The target is the acid stress-induced BolA-like protein IbaG/YrbA from Gammaproteobacteria.

Target sequence: MSADEVKALLEQALPDTTFEVEGGGAKFSVRAIGDIFAGKRPVQRQQTIYGVLNDKIASGEIHAVTMALFTPDEWSAQEN

Starting minibinder sequence: QSARTDLVQAEGALEIAQGILKAAKKRGGPYEKLKDYFEEIKAVFKEIRAVAEKILSGEKSPELLKKFKELIERFFSLVDEAEKAAEAQ

Folding the sequences together gives this model.
């Protein structure tokens, strides 16, 4: 899969979350910024992303996904 | 949920646990308790990977599948406890 295809899947499933996706072949890096992560612990945030991508992981089209998952407030704090 | 998806999700959670331990060392959290959790989490992950490789190579015995399920449950329980311990202060 391409990074653009992974990004499209994520945007389709989670339209209120902002995504940047890098990588290609079977290894990808995802940065996501969205209110959907509020109140979720780190593993729960990862599971939100895996829920979208699980079929592609199961098929072997995706082997590894590195994640950086933020609320908008958390992302703003990173920029300071 | 397939063995492949479980393995990838376990690897992601292992990275979270490592980050928790690293943060505790830096900021003075409950480092020794989190280190004990992380060592067990790593040990269980090594077993998960070994069993997953057997399953993905085609091994499908009921005993192997049951062991894999138990390892996955134990792994995520340990990570959940590590997350809680890091929060509790």
């Amino acid at each position: 899969m391409s990074a653009d295809e992974v990004k499209a899947l994520l945007e389709q499933a989670l339209p209120d979350t902002t995504f940047e996706v890098e990588g290609g072949g079977a290894k990808f890096s995802v940065r996501a910024i969205g209110d959907i992560f509020a109140g979720k612990r780190p593993v729960q945030r990862q599971q939100t992303i895996y829920g979208v991508l699980n079929d592609k992981i199961a098929s072997g089209e995706i082997h590894a996904v590195t994640m950086a998952l933020f609320t908008p407030d958390e992302w703003s704090a990173q920029e300071n | 949920q397939s063995a492949r998806t479980d393995l990838v999700q376990a690897e992601g959670a292992l990275e979270i646990a490592q980050g928790i331990l690293k943060a505790a060392k830096k900021r003075g959290g409950p480092y020794e308790k989190l280190k004990d959790y992380f060592e067990e989490i790593k040990a269980v992950f090594k077993e998960i990977r070994a069993v997953a490789e057997k399953i993905l190579s085609g091994e499908k015995s009921p005993e192997l599948l049951k062991k894999f399920k138990e390892l996955i449950e134990r792994f995520f329980s340990l990570v959940d406890e590590a997350e809680k311990a890091a929060e509790a202060q």

All structures and outcomes here are computed rather than measured, and real binding may differ.

Trial 1 makes the substitution D80E in the binder's third helix, and predicted binding is stronger. Aspartate and glutamate both form a salt bridge with R41, in a target loop, but glutamate's extra methylene may let the charges meet more comfortably. Binder K84 also comes to rest against R41. This variant becomes the parent sequence.

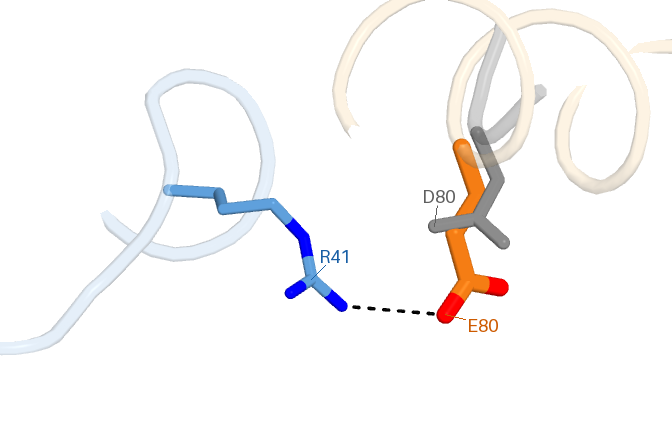
D80E beside target R41, with the old side chain in gray, the new one in orange and the target in blue. Dashes in these pictures mark polar contacts in a single prediction; the description keeps to bonds found in a majority of the models.

Trial 2 combines T5V, L34Y and L56I, and is superior by the score. In the first helix, valine keeps threonine's packing against target N54, I57 and A58, and exchanging a hydroxyl for a methyl plausibly suits this largely nonpolar patch. The other two positions, in the second helix, make no lasting target contact. Binder Q1 takes over from Q9 in hydrogen bonding to target N54, while binder R4 loses target I57 and binder E83 loses its salt bridge to R41. All three substitutions join the parent sequence, their separate contributions unresolved.

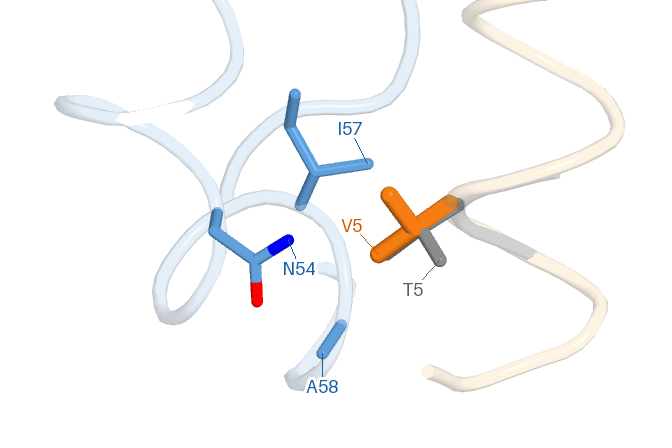
T5V with target N54, I57 and A58.

Trial 3 introduces S2K, V8L and Q9I, which together are predicted to be severely damaging. The variant cannot be placed reliably on the target. In the parent, S2 only grazes target A58, but V8 lies against target Y50 and I57, and Q9 against Y50. Reshaping both neighbors of the tyrosine may spoil the fit.

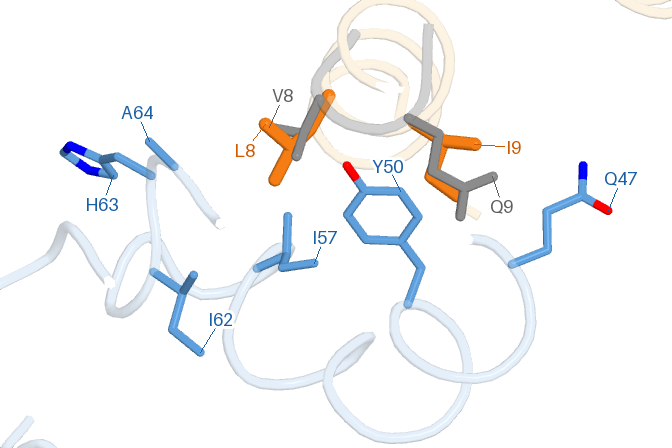
V8L and Q9I near target Q47, Y50 and I57.

With I16W, F76M and E83V in trial 4, predicted binding is much weaker, and no dependable binding position emerges. All three original side chains touch target V43, and E83 also hydrogen bonds to its backbone. Tryptophan may be too bulky here, and valine cannot make that side-chain hydrogen bond.

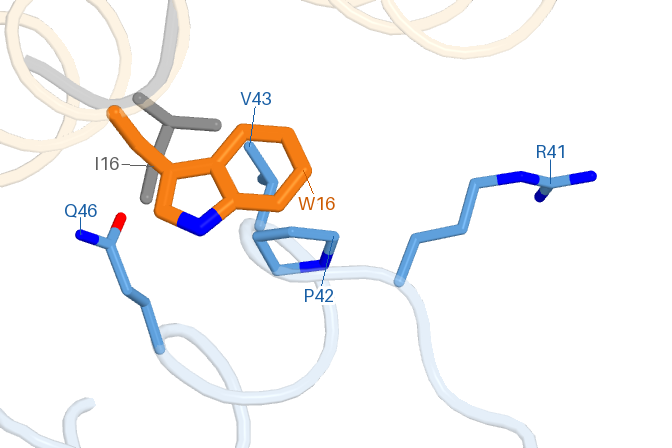
I16W, laid onto the parent's pose, with target R41, P42, V43 and Q46.

Trial 5 tests R4V, Q9Y and K84D and is inferior by the score. Some contacts look attractive: Y9 packs against target Y50 and hydrogen bonds to N54, while D84 replaces a like-charge encounter with target R41 by a salt bridge. However, V4 gives up arginine's contact with target A58 and only brushes I57, and binder V5 loses target N54. These losses may outweigh the gains.

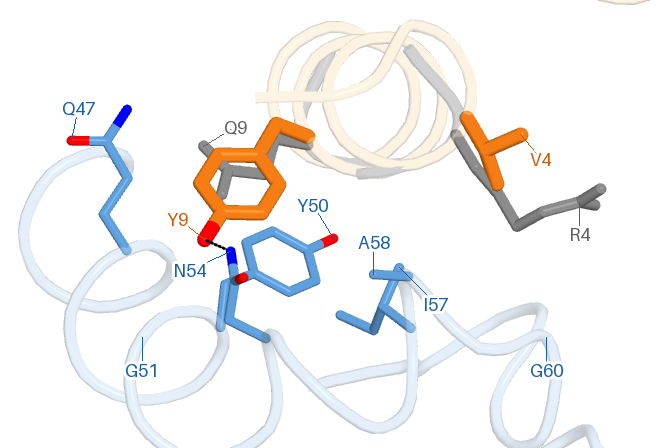
Q9Y and R4V near target Y50, N54, I57 and A58.

In trial 6, S2D, V5M and V79I make predicted binding much weaker. D2 and I79 make fuller contact with target A58 and V43, respectively, than their predecessors. The longer M5 reaches target Y50 but leaves A58, and binder Q1 loses its hydrogen bond to N54. Methionine may fit less neatly than valine, though the contacts do not explain so large a decline.

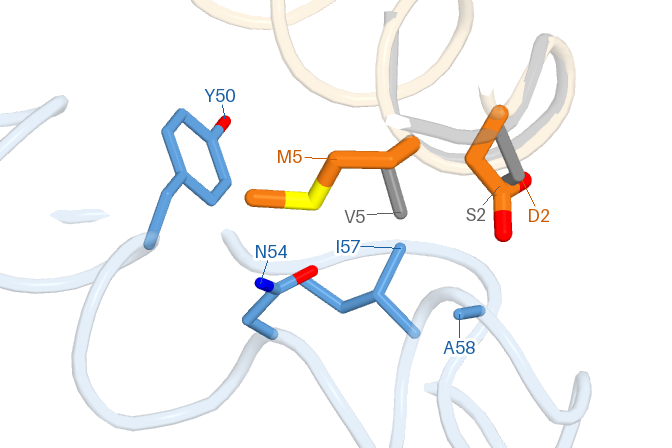
V5M and S2D with target Y50, N54, I57 and A58.

Trial 7 brings together Q9Y, G12Q and K84D, a set predicted to be highly damaging. The model finds no convincing complex. Q9Y and K84D both allowed one in trial 5, so suspicion falls on G12Q. The backbone of G12 hydrogen bonds to target Q46, and such a close approach may leave little room for a side chain.

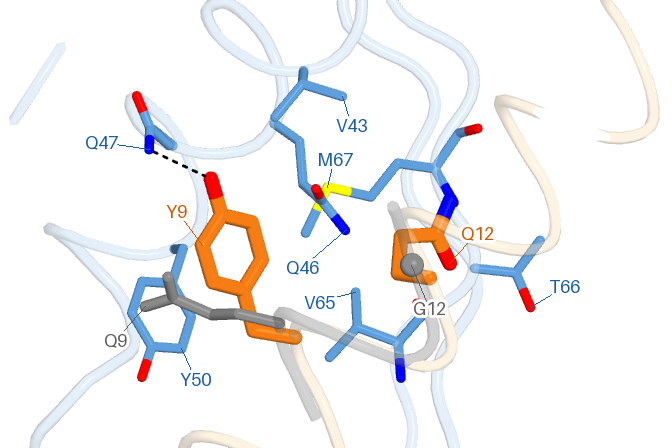
Q9Y and G12Q near target Q46, Q47 and Y50.

Trial 8 restores threonine with V5T alone, and predicted binding is weaker. T5 hydrogen bonds to target N54 and still touches I57, but the packing on N54 and A58 goes, as does binder Q1's hydrogen bond to N54. Because the two side chains are similar in shape, this comparison suggests that valine's nonpolar surface is worth more here than a hydroxyl.

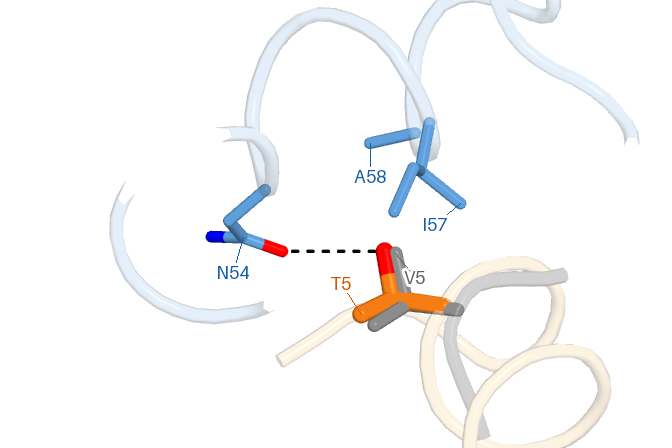
V5T with target N54, I57 and A58.

The substitutions of trial 9, F76L, E83V and E87D, leave the design far inferior by the score. L76 scarcely reaches target V43, where phenylalanine packed. V83 touches target P42 but gives up glutamate's contacts with R41 and V43, including the hydrogen bond. D87 preserves the salt bridge to R41, and binder E80 replaces K84 in packing against that arginine. Poorer coverage of V43 is a likely cost.

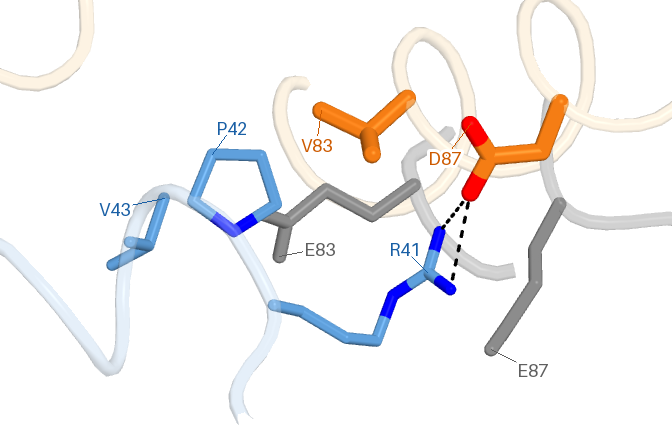
E83V and E87D with target R41, P42 and V43.

For R4I, V5T and A13T in trial 10, predicted binding is far weaker, with no trustworthy arrangement of the two proteins. V5T is already unfavorable alone, and R4I replaces another side chain resting on target A58. The small A13 sits against target V43 with its backbone hydrogen bonded to Q46, so a branched threonine could crowd this spot.

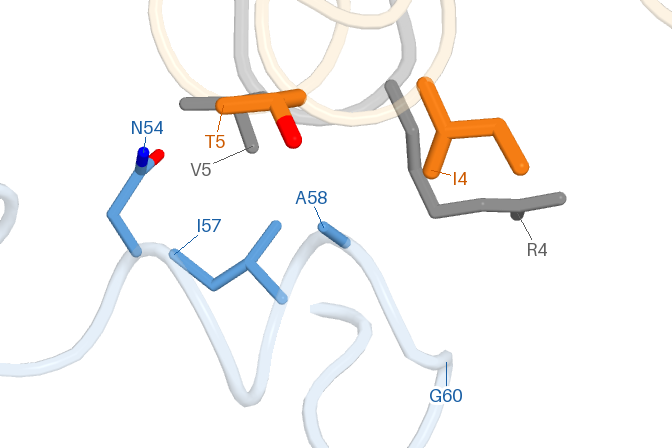
V5T and R4I near target N54, I57, A58 and G60.

Trial 11 makes Q9P, E83A and K84H, and the combination is predicted to be severely damaging. The binder's position becomes uncertain. Proline lacks the amide hydrogen that a helix needs and may distort the segment facing target Y50. Alanine also removes the carboxylate that engages the backbone of target V43, and histidine replaces a lysine lying along R41.

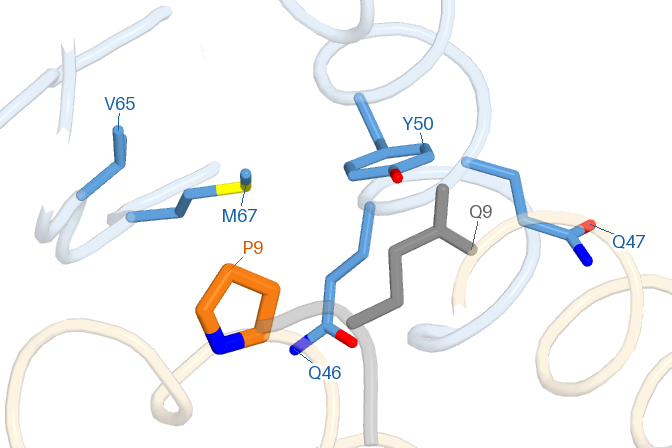
Q9P near target Q46, Q47 and Y50.

Trial 12, with I16L, V79L and E83M, is inferior by the score. L16 keeps target P42 and Q46 but loses V43, which L79, like valine, only skims. M83 makes glancing contacts in place of glutamate's packing and hydrogen bond, and binder A13 loses its backbone hydrogen bond to target Q46. The fit around V43 appears looser.

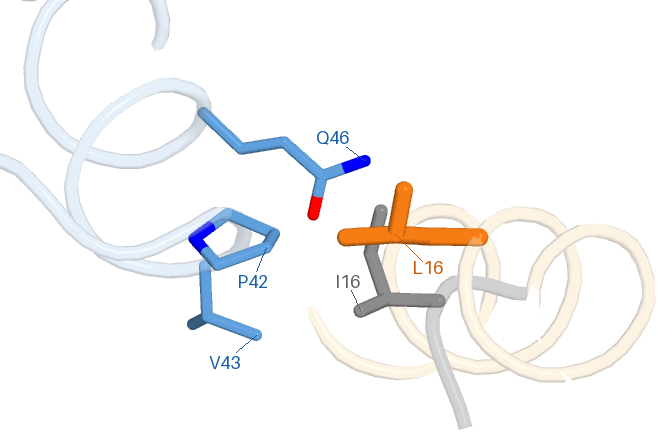
I16L with target P42, V43 and Q46.

The single substitution E87T in trial 13 weakens predicted binding. Glutamate forms a salt bridge with target R41, whereas the short, neutral threonine makes no persistent target contact. Losing the charge pair is the simplest explanation.

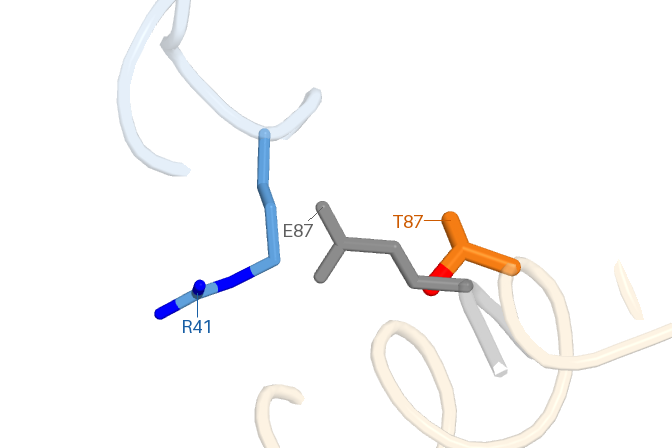
E87T beside target R41.

Trial 14 takes I16L alone, and it is predicted to be strongly damaging. Leucine touches the same target residues as isoleucine, P42, V43 and Q46, so the contacts do not explain the result. The position of the side-chain branch may matter for close packing. The decline is larger than in trial 12, which includes this substitution, so effects need not simply add.

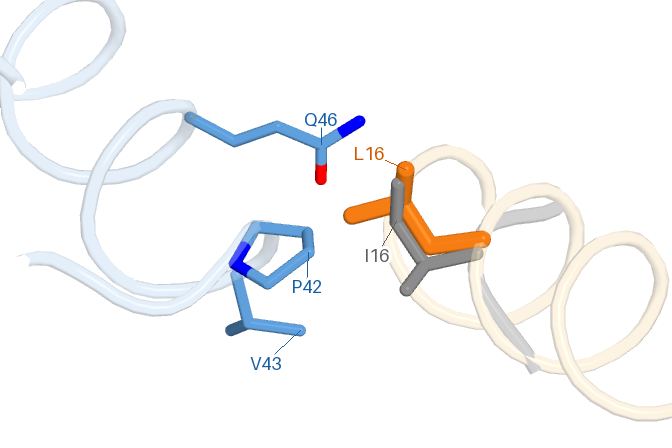
I16L on its own with target P42, V43 and Q46.

In trial 15, Q1L, R4Q and E87Q give much weaker predicted binding. L1 trades the hydrogen bond to target N54 for one between its backbone and that of A58. Q4 leaves target A58 and only grazes I57 and H63, and the neutral Q87 touches R41 without a salt bridge. Binder Q9 regains its hydrogen bond to N54 and binder E83 its salt bridge to R41, apparently without compensating.

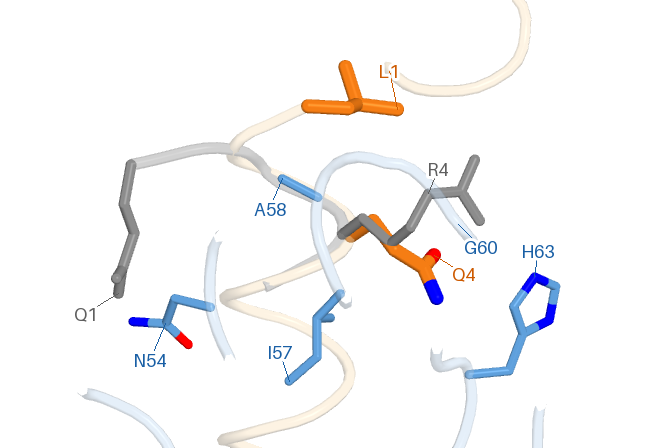
R4Q and Q1L near target N54, I57, A58 and H63.

Trial 16 introduces V79P and is far inferior by the score. Only a marginal contact with target V43 is lost directly, but nearby binder E83 also loses its packing on R41 and V43 and its hydrogen bond to the V43 backbone. The same two polar contacts return as in trial 15. Proline probably distorts the third helix and displaces a more important neighbor.

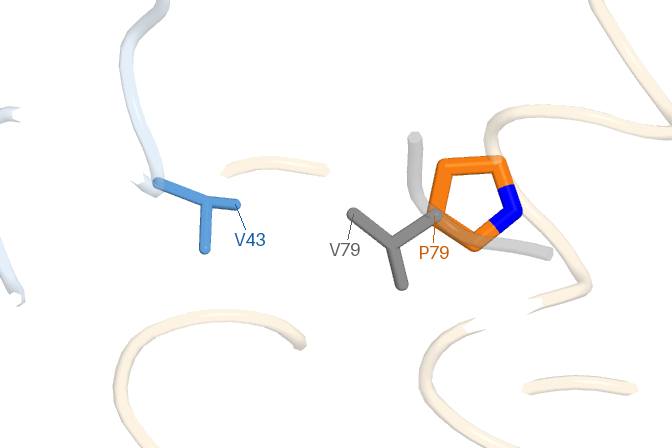
V79P beside target V43.

Trial 17 combines Q9L, G12T and E87D, and predicted binding is far weaker, with no reliable docking. D87 could still pair with target R41 in trial 9, so the first helix is the likelier source of trouble. Leucine alters the contact with target Y50, and threonine adds bulk where glycine approaches Q46, although neither is tested alone.

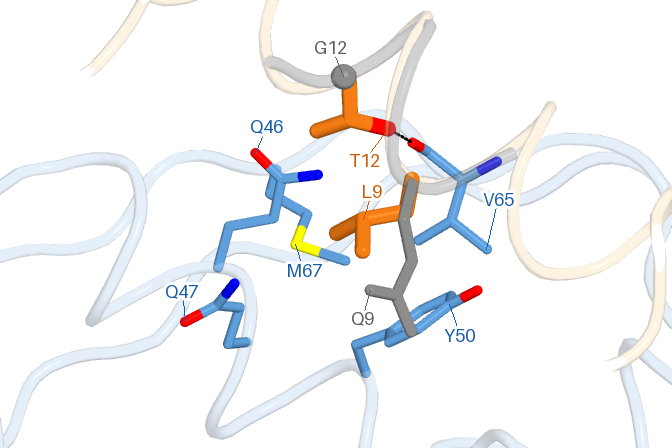
G12T and Q9L near target Q46, Q47 and Y50.

The best design overall is the parent sequence established in trial 2, carrying T5V, L34Y, L56I and D80E. It is far superior to the starting design by the score, and its interface is predicted with confidence.

Final sequence: QSARVDLVQAEGALEIAQGILKAAKKRGGPYEKYKDYFEEIKAVFKEIRAVAEKIISGEKSPELLKKFKELIERFFSLVEEAEKAAEAQ

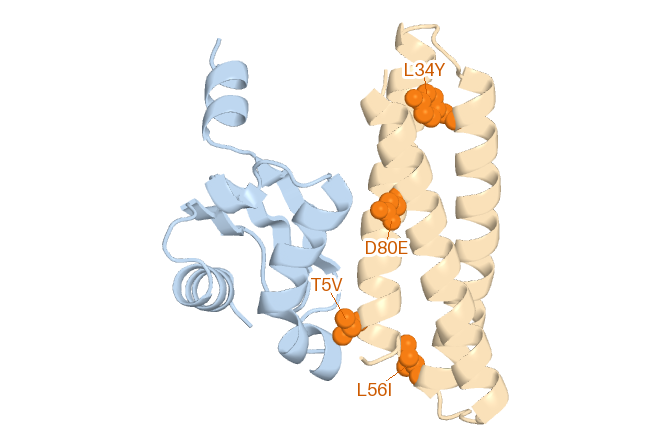
The final complex, with the target in pale blue, the binder in pale orange and side chains that differ from the start as orange spheres.

Against this target, the predictions favor a closely fitted first helix. Compact, nonpolar valine suits binder position 5, against target N54, I57 and A58, with binder Q1 and R4 supporting that end. Binder V8 and Q9 meet target Y50, and the small G12 and A13 allow backbone hydrogen bonds to target Q46. Position 16 favors isoleucine over leucine against target P42, V43 and Q46.

On the third helix, the predictions favor retaining F76 against target V43 and E83 at its backbone, although substitutions at these positions are tested only in combinations. Acidic side chains suit the surroundings of target R41. Glutamate is preferred to aspartate at binder position 80, even though E87 supplies the steady salt bridge in the final model. The changes to avoid are proline within either contacting helix, loss of the charge at 87 and, more tentatively, added bulk at 12 or 13. An extra hydrogen bond or salt bridge is not enough to improve predicted binding when the surrounding packing suffers.